# A nanobody on the strands of a MoaF-like domain

The surface this nanobody covers is mostly β-strand, with aromatic and aliphatic side chains set among acidic ones and loops at the edges. It belongs to a MoaF-like domain-containing protein from Bacteroidota.

Target: MKKIIAQISLLTLFIACEKKEGEILPTTTTNDYSIIGKKAIITYPELKAEVFYISDSTLHWKTTDSAGNIAEGDEKVNYNLLNQNQFFINWIEIDGTTISQVVDTKSKKVITYLSYTDEESPRGKRTGIPIEGSFEFNN

Starting nanobody: QVQLQESGGGLVQAGGSLRLSCVASGRTEHLHNMVWFRQAPGKERKFVAAIIHGLNLYAESVKGRFTISRDNAKNTVHLQMNSLKPEDTAVYYCHSVDYVTGVEYWGKGTQVTVSS

In silico complex, binder last:
């Protein structure tokens, strides 16, 4: 495809998807799913997360903390495309931990907000912390 | 099965320190987040401190006074409690959730009593 057009295809018009005139495909533009089917490593100051973006609604995570403890899980997530390189991803884990994050595949940054229960909090009995990490695709 | 066992409680004067420990035993490979709760007489059980995805979180009332930590490569979590106040008097419970099954585990608790 050369036409890849690429060029022309400014991100902004990908919605236009008229090109799909073709065959059908839903052809989603590649940026709509540029992270799906891929694995990545997110490195936070004291935590390394390996993430497999299985589908537009599921992922698998595996974390290793600074002491070498490993955990992993599968999550149903909400994915929102902000632009061709930025994704807002969020989910609630089985113990009630909530994660909201923005992944930027061009700048290779991840900003995550993690929230948990706190009965003493005047903010809806929740506490939370923001953390920032780096992002790299992993084969 | 999983068992959580707390230790290190006791009687201490206000301003003093105690160090609690929680040892997890049994099939612990699916325990990840480790949490301390406390319950004062007649009150609800309340969050104190946690390690969630390797990050330390604290209730506002204990920030700067309590420190949670985990032994390297061990199933033991500690709560160092400094500058203790009578309001910290409670039974302290260790808690974790199996991240595969959602089953919750609680220890039997250890009593901390801070006298004025």
């Amino acid at each position: 495809m050369k036409k890849i057009i690429a060029q022309i295809s400014l991100l902004t018009l990908f919605i236009a998807c008229e090109k799909k005139e073709g065959e059908i495909l839903p052809t989603t533009t590649t940026n709509d799913y540029s992270i799906i089917g891929k694995k990545a490593i997110i490195t936070y100051p004291e935590l390394k997360a390996e993430v497999f973006y299985i589908s537009d609604s599921t992922l698998h995570w595996k974390t290793t903390d600074s002491a070498g403890n490993i955990a992993e899980g599968d999550e149903k997530v909400n994915y929102n495309l902000l632009n061709q390189n930025q994704f807002f991803i969020n989910w609630i884990e089985i113990d009630g931990t909530t994660i909201s994050q923005v992944v930027d595949t061009k700048s290779k940054k991840v900003i995550t907000y993690l929230s948990y229960t706190d009965e003493e909090s005047p903010r809806g009995k929740r506490t939370g912390i923001p953390i920032e990490g780096s992002f790299e695709f992993n084969n | 099965q999983v068992q959580l066992q707390e230790s290190g409680g006791g009687l201490v004067q206000a301003g003093g320190s105690l160090r609690l420990s929680c040892v997890a035993s049994g099939r612990t490979e699916h325990l990840h987040n480790m949490v301390w709760f406390r319950q004062a007489p007649g009150k609800e059980r309340k969050f104190v401190a946690a390690i969630i995805h390797g990050l330390n979180l604290y209730a506002e009332s204990v920030k700067g006074r309590f420190t949670i930590s985990r032994d390297n490569a061990k199933n033991t979590v500690h709560l160092q409690m400094n500058s203790l106040k009578p309001e910290d008097t409670a039974v302290y419970y260790c808690h974790s959730v199996d991240y595969v099954t959602g089953v919750e585990y609680w220890g039997k608790g250890t009593q901390v009593t801070v006298s004025s």

All structures and outcomes here are computational predictions of the interface, not measurements. Numbering runs sequentially along each chain, without an antibody scheme. Each variant adds binder swaps to the current lead, initially the starting nanobody, and is compared with it.

## CDR2 and CDR3 on the strands

Q: What does G54R/G102F do?

A: It brings a large predicted loss. The binder's Gly54 has no steady contact, and Gly102 only grazes the target's Ile94. With both enlarged, the model cannot place the nanobody reliably, and neither swap can be singled out.

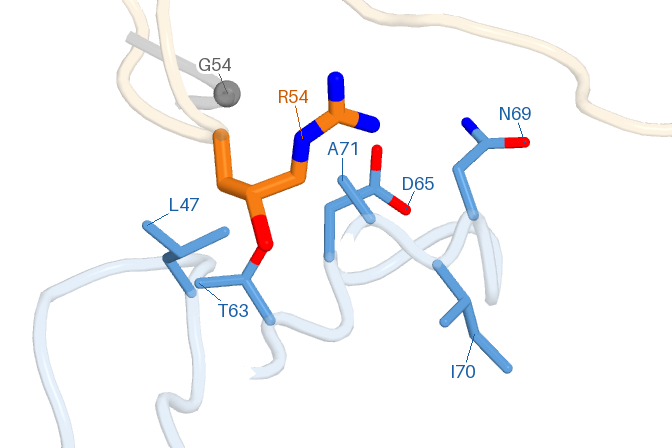
G54R near the target's Leu47, Thr63 and Asp65, with the old side chain gray, the new one orange and target residues blue. In every panel, a dashed line is a polar contact in that particular model; the description keeps to bonds found in a majority of the models.

Q: How does H53L fare?

A: Computed binding goes down sharply. The binder's His53 lies against the target's Trp61 and Leu114 and hydrogen-bonds to Glu93. Leucine cannot make that bond, which may be why no dependable complex emerges.

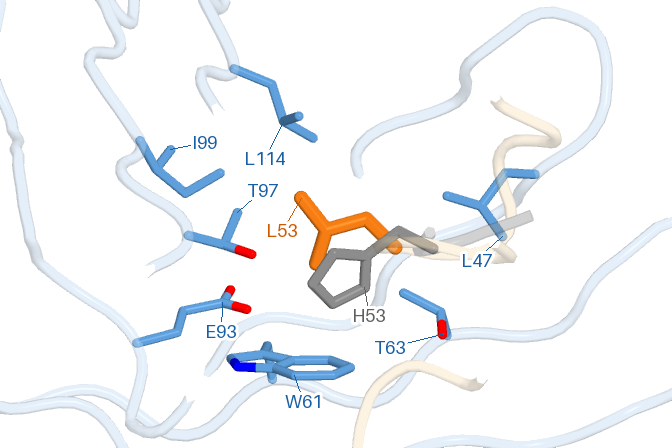
H53L beside the target's Trp61, Glu93 and Leu114.

Q: And H53L/Y99K?

A: This variant is expected to be a weaker binder. The binder's Leu53 reaches the target's Ile99 but lacks histidine's bond to Glu93, which binder His32 now engages. Lys99 gives up tyrosine's hydrogen bond to the target's Glu72 backbone. The contacts don't clearly explain why this loss is milder than with H53L alone.

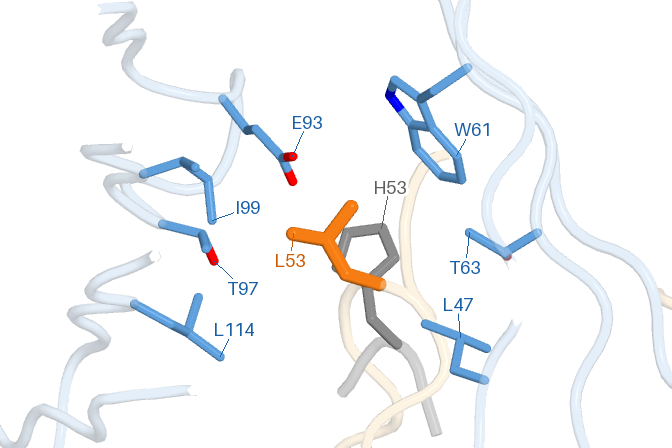
H53L among the target's Trp61, Glu93 and Ile99.

Q: What about Y99N?

A: Predicted binding holds about level, so the lead stands. Asparagine loses the ring's packing on the target's Ala71 and Glu72 but keeps the Glu72 backbone bond, suggesting the ring is dispensable.

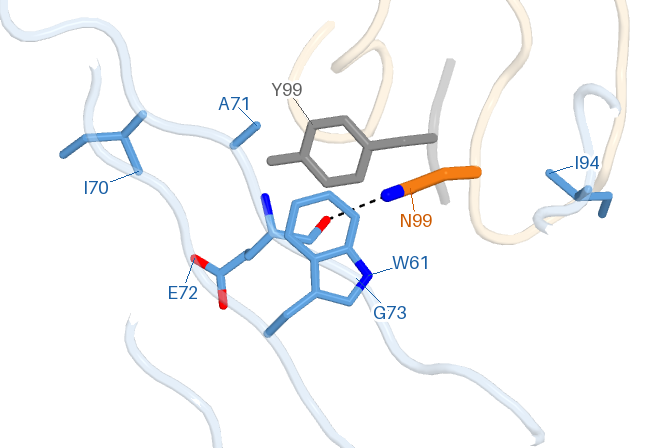
Y99N next to the target's Ala71 and Glu72.

Q: Where does G54L/V100K leave the design?

A: With a predicted gain, making it the current lead. Where glycine offered no side chain, the binder's Leu54 nestles against the target's Leu47, Thr63 to Asp65 and Asn69 to Ala71. Lys100 replaces a valine that merely brushed the target's Ile94 and forms a salt bridge with Asp74. Binder His32 also gains a hydrogen bond to the target's Glu93. Burial and charge pairing could both contribute.

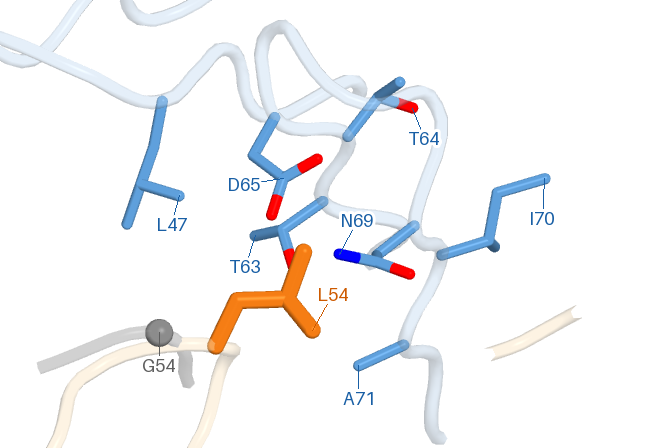
G54L with the target's Leu47, Thr63 to Asp65 and Asn69 to Ala71.

## The acidic patches and their neighbours

Q: What happens with H32K/K100N?

A: The pair is predicted to weaken binding. The binder's His32 packed on the target's Trp61 and Asp95 and bonded to Glu93, whereas Lys32 only skims Trp61. Neutral Asn100 forfeits the Asp74 salt bridge. Either loss could matter.

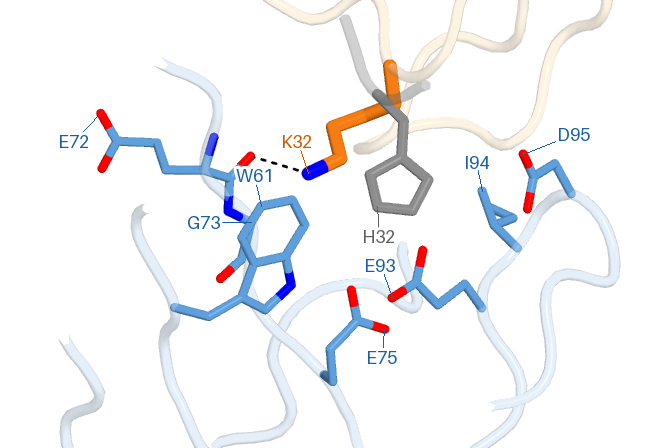
H32K near the target's Trp61, Glu93 and Asp95.

Q: What comes of A59K/V97R?

A: A large predicted loss. The binder's Lys59, replacing an alanine with little contact, salt-bridges to the target's Glu120, and Arg97 adds Asp95 to valine's contact with Ile94. However, binder His32 loses target Glu93, and binder Val35 leaves target Tyr116. The longer side chains may disturb the surrounding fit.

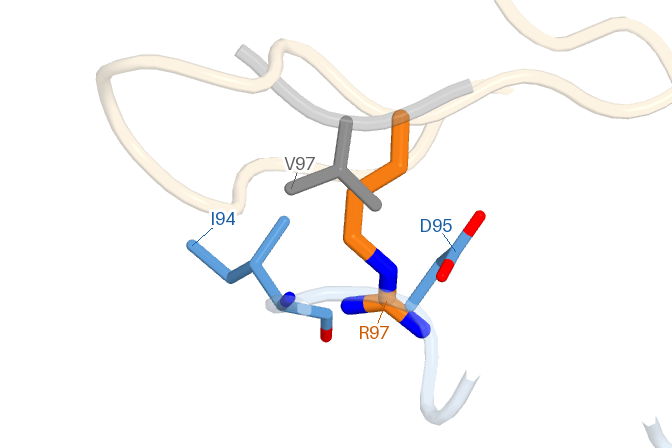
V97R beside the target's Ile94 and Asp95.

Q: How does I52L/D98R turn out?

A: Computed binding falls steeply, with no reliable placement. The binder's Ile52 had fitted against the target's Thr97, Leu114 and Tyr116, while Asp98 scarcely met Ile94. Altered branching, reversed charge or both may be responsible.

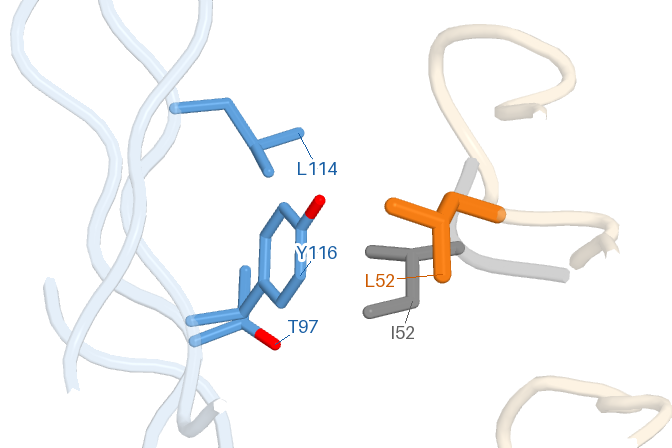
I52L facing the target's Thr97, Leu114 and Tyr116.

## Along CDR2 and across to the other loops

Q: What is the effect of L54I/L55V?

A: It is predicted to weaken binding. The binder's Ile54 abandons leucine's seat around the target's Thr63 and Asn69, lying against Tyr44, Leu47 and Ile131 instead. Val55 trades the target's Leu47 for Leu114. Both remain hydrophobic, so shape probably matters: the new side chains branch closer to the backbone.

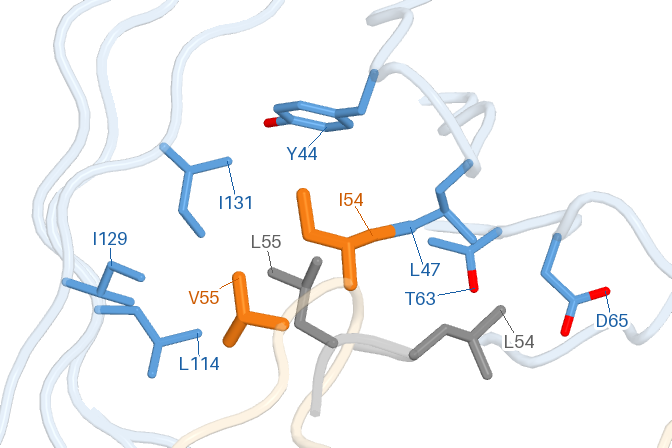
L54I/L55V among the target's Tyr44, Leu47, Leu114 and Ile131.

Q: What does Y99H do?

A: Computed binding is essentially unchanged, and the lead stays. The binder's Tyr99, in this lead, rests on the target's His60 and Glu72 to Asp74. Histidine instead bonds to Glu75 and packs on Glu93 and Ile94, apparently an even trade.

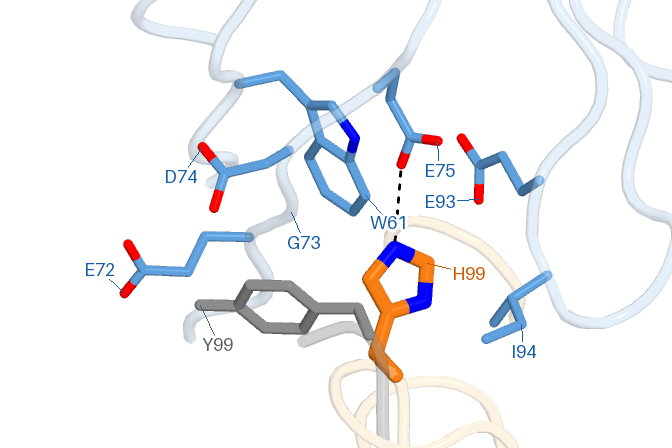
Y99H near the target's Glu72, Glu75, Glu93 and Ile94.

Q: How about H53F/L54V?

A: This variant is expected to be a much weaker binder, and its position on the target is uncertain. Phenylalanine cannot reproduce the hydrogen bond from binder His53 to target Glu93, and valine has less reach than binder Leu54. Their shares of the loss are unknown.

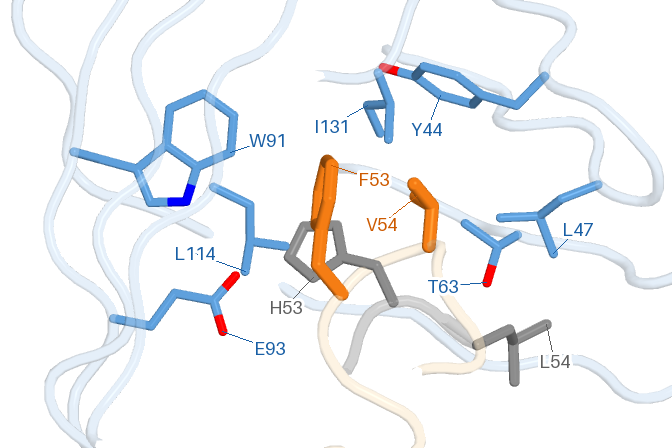
H53F/L54V near the target's Leu47, Thr63 and Glu93.

Q: What follows from H32R/L54N?

A: Predicted binding drops a long way. The binder's Arg32 exchanges histidine's Glu93 hydrogen bond for a salt bridge with the target's Glu75. Asn54 hydrogen-bonds to the target's Thr63 and Asn69 in place of leucine's broad packing, and binder Ile52 loses target Leu114. The new polar bonds seem not to repay the lost packing.

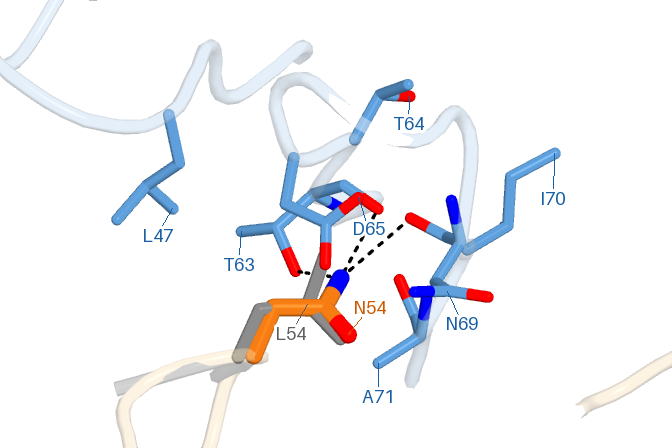
L54N beside the target's Thr63 and Asn69.

Q: And N33R/I52W?

A: The result is a large predicted loss. The binder's Arg33 turns a hydrogen bond with the target's Asp95 into a salt bridge. Trp52 reaches the target's Glu93 and Ile99 but gives up Tyr116, as does binder Val35. The whole nanobody shifts, perhaps to accommodate the extra bulk.

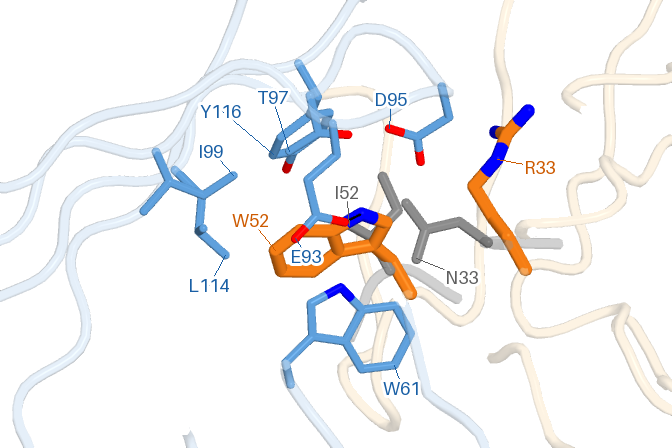
I52W/N33R with the target's Glu93, Asp95, Leu114 and Tyr116.

Q: How does N56S/Y99N compare?

A: Computed binding goes up, and this becomes the current lead. The binder's Ser56 brushes the target's Ile129, where asparagine had no steady partner. Asn99 replaces tyrosine's packing with a bond to the target's Glu72 backbone, while binder His32 moves from target Trp61 and Glu93 to Ala71 and Glu72. Y99N alone was neutral in the starting design, but the background differs, so credit remains unassigned.

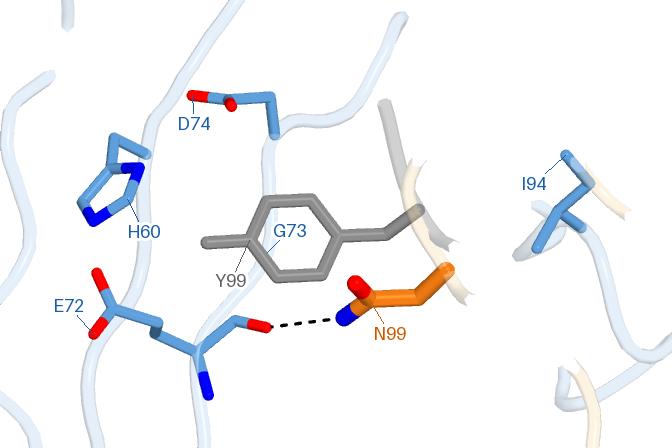
Y99N beside the target's Glu72, Gly73 and Asp74.

Q: What does E29S change?

A: Little in predicted binding, and it is not kept. Neither residue at this CDR1 position makes steady contact with the target.

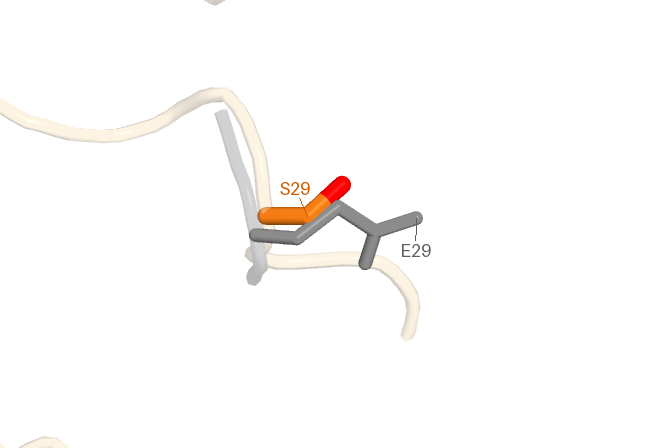
E29S, with no target residue close enough to draw.

Q: What happens with L55F?

A: It is predicted to strengthen binding and is kept. Like leucine, the binder's Phe55 touches the target's Leu47 and Ile131, but it trades Ile129 for Tyr44. The broad ring plausibly fills this hydrophobic patch better. Binder framework residues Arg70 and Asn72 also gain hydrogen bonds to the target's Asn69 and Ile70.

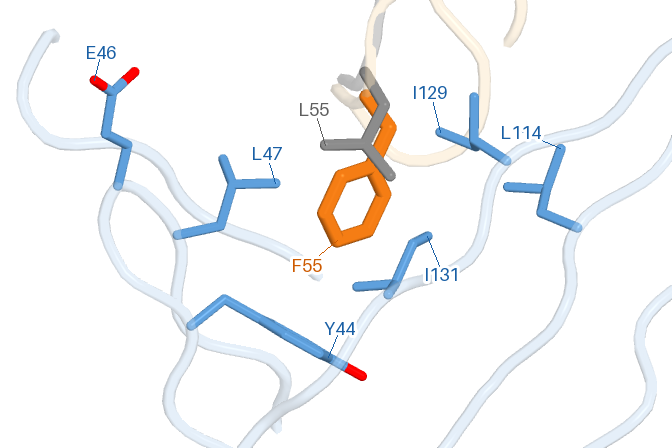
L55F among the target's Tyr44, Leu47 and Ile131.

## The whole interface

That variant is the best overall, carrying G54L/L55F/N56S/Y99N/V100K. Its interface is modelled with confidence, and it is expected to be a much stronger binder than the start.

Final nanobody: QVQLQESGGGLVQAGGSLRLSCVASGRTEHLHNMVWFRQAPGKERKFVAAIIHLFSLYAESVKGRFTISRDNAKNTVHLQMNSLKPEDTAVYYCHSVDNKTGVEYWGKGTQVTVSS

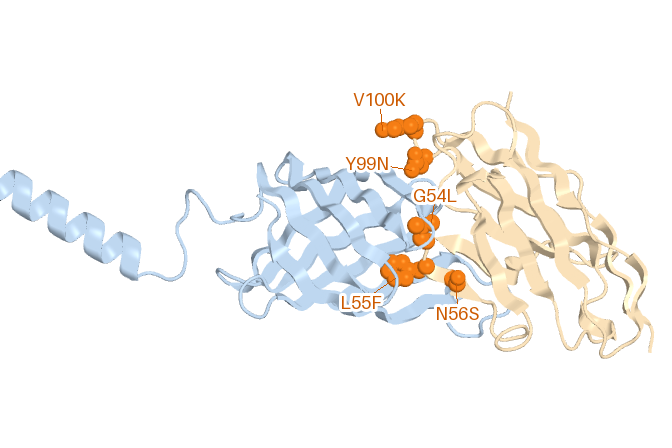
The final complex, target pale blue and binder pale orange, with side chains that differ from the start as orange spheres.

## What this target wants

The predictions favor a closely fitted CDR2. Binder His53 supplies a hydrogen bond to the target's Glu93, and Phe55 an aromatic ring for Tyr44, Leu47 and Ile131. Though tested only in paired swaps, binder Ile52 appears suited to the target's Thr97, Leu114 and Tyr116, and binder Leu54 to the site between Thr63 and Ala71.

Around this core, the favored design pairs binder Lys100 with target Asp74, and binder Asn33 with target Asp95. Binder His32 stays, and Val35 and Phe47 rest on the target's Tyr116. Binder position 99 accepts tyrosine, histidine or asparagine.

The predictions argue against a purely hydrophobic side chain at binder position 53 and, more tentatively, against bulk at 52 or polar and β-branched residues at 54. They also discourage adding positive charge just because the surface is acidic: every variant introducing arginine shows a large predicted loss, though always alongside another swap, and even when it gains a salt bridge.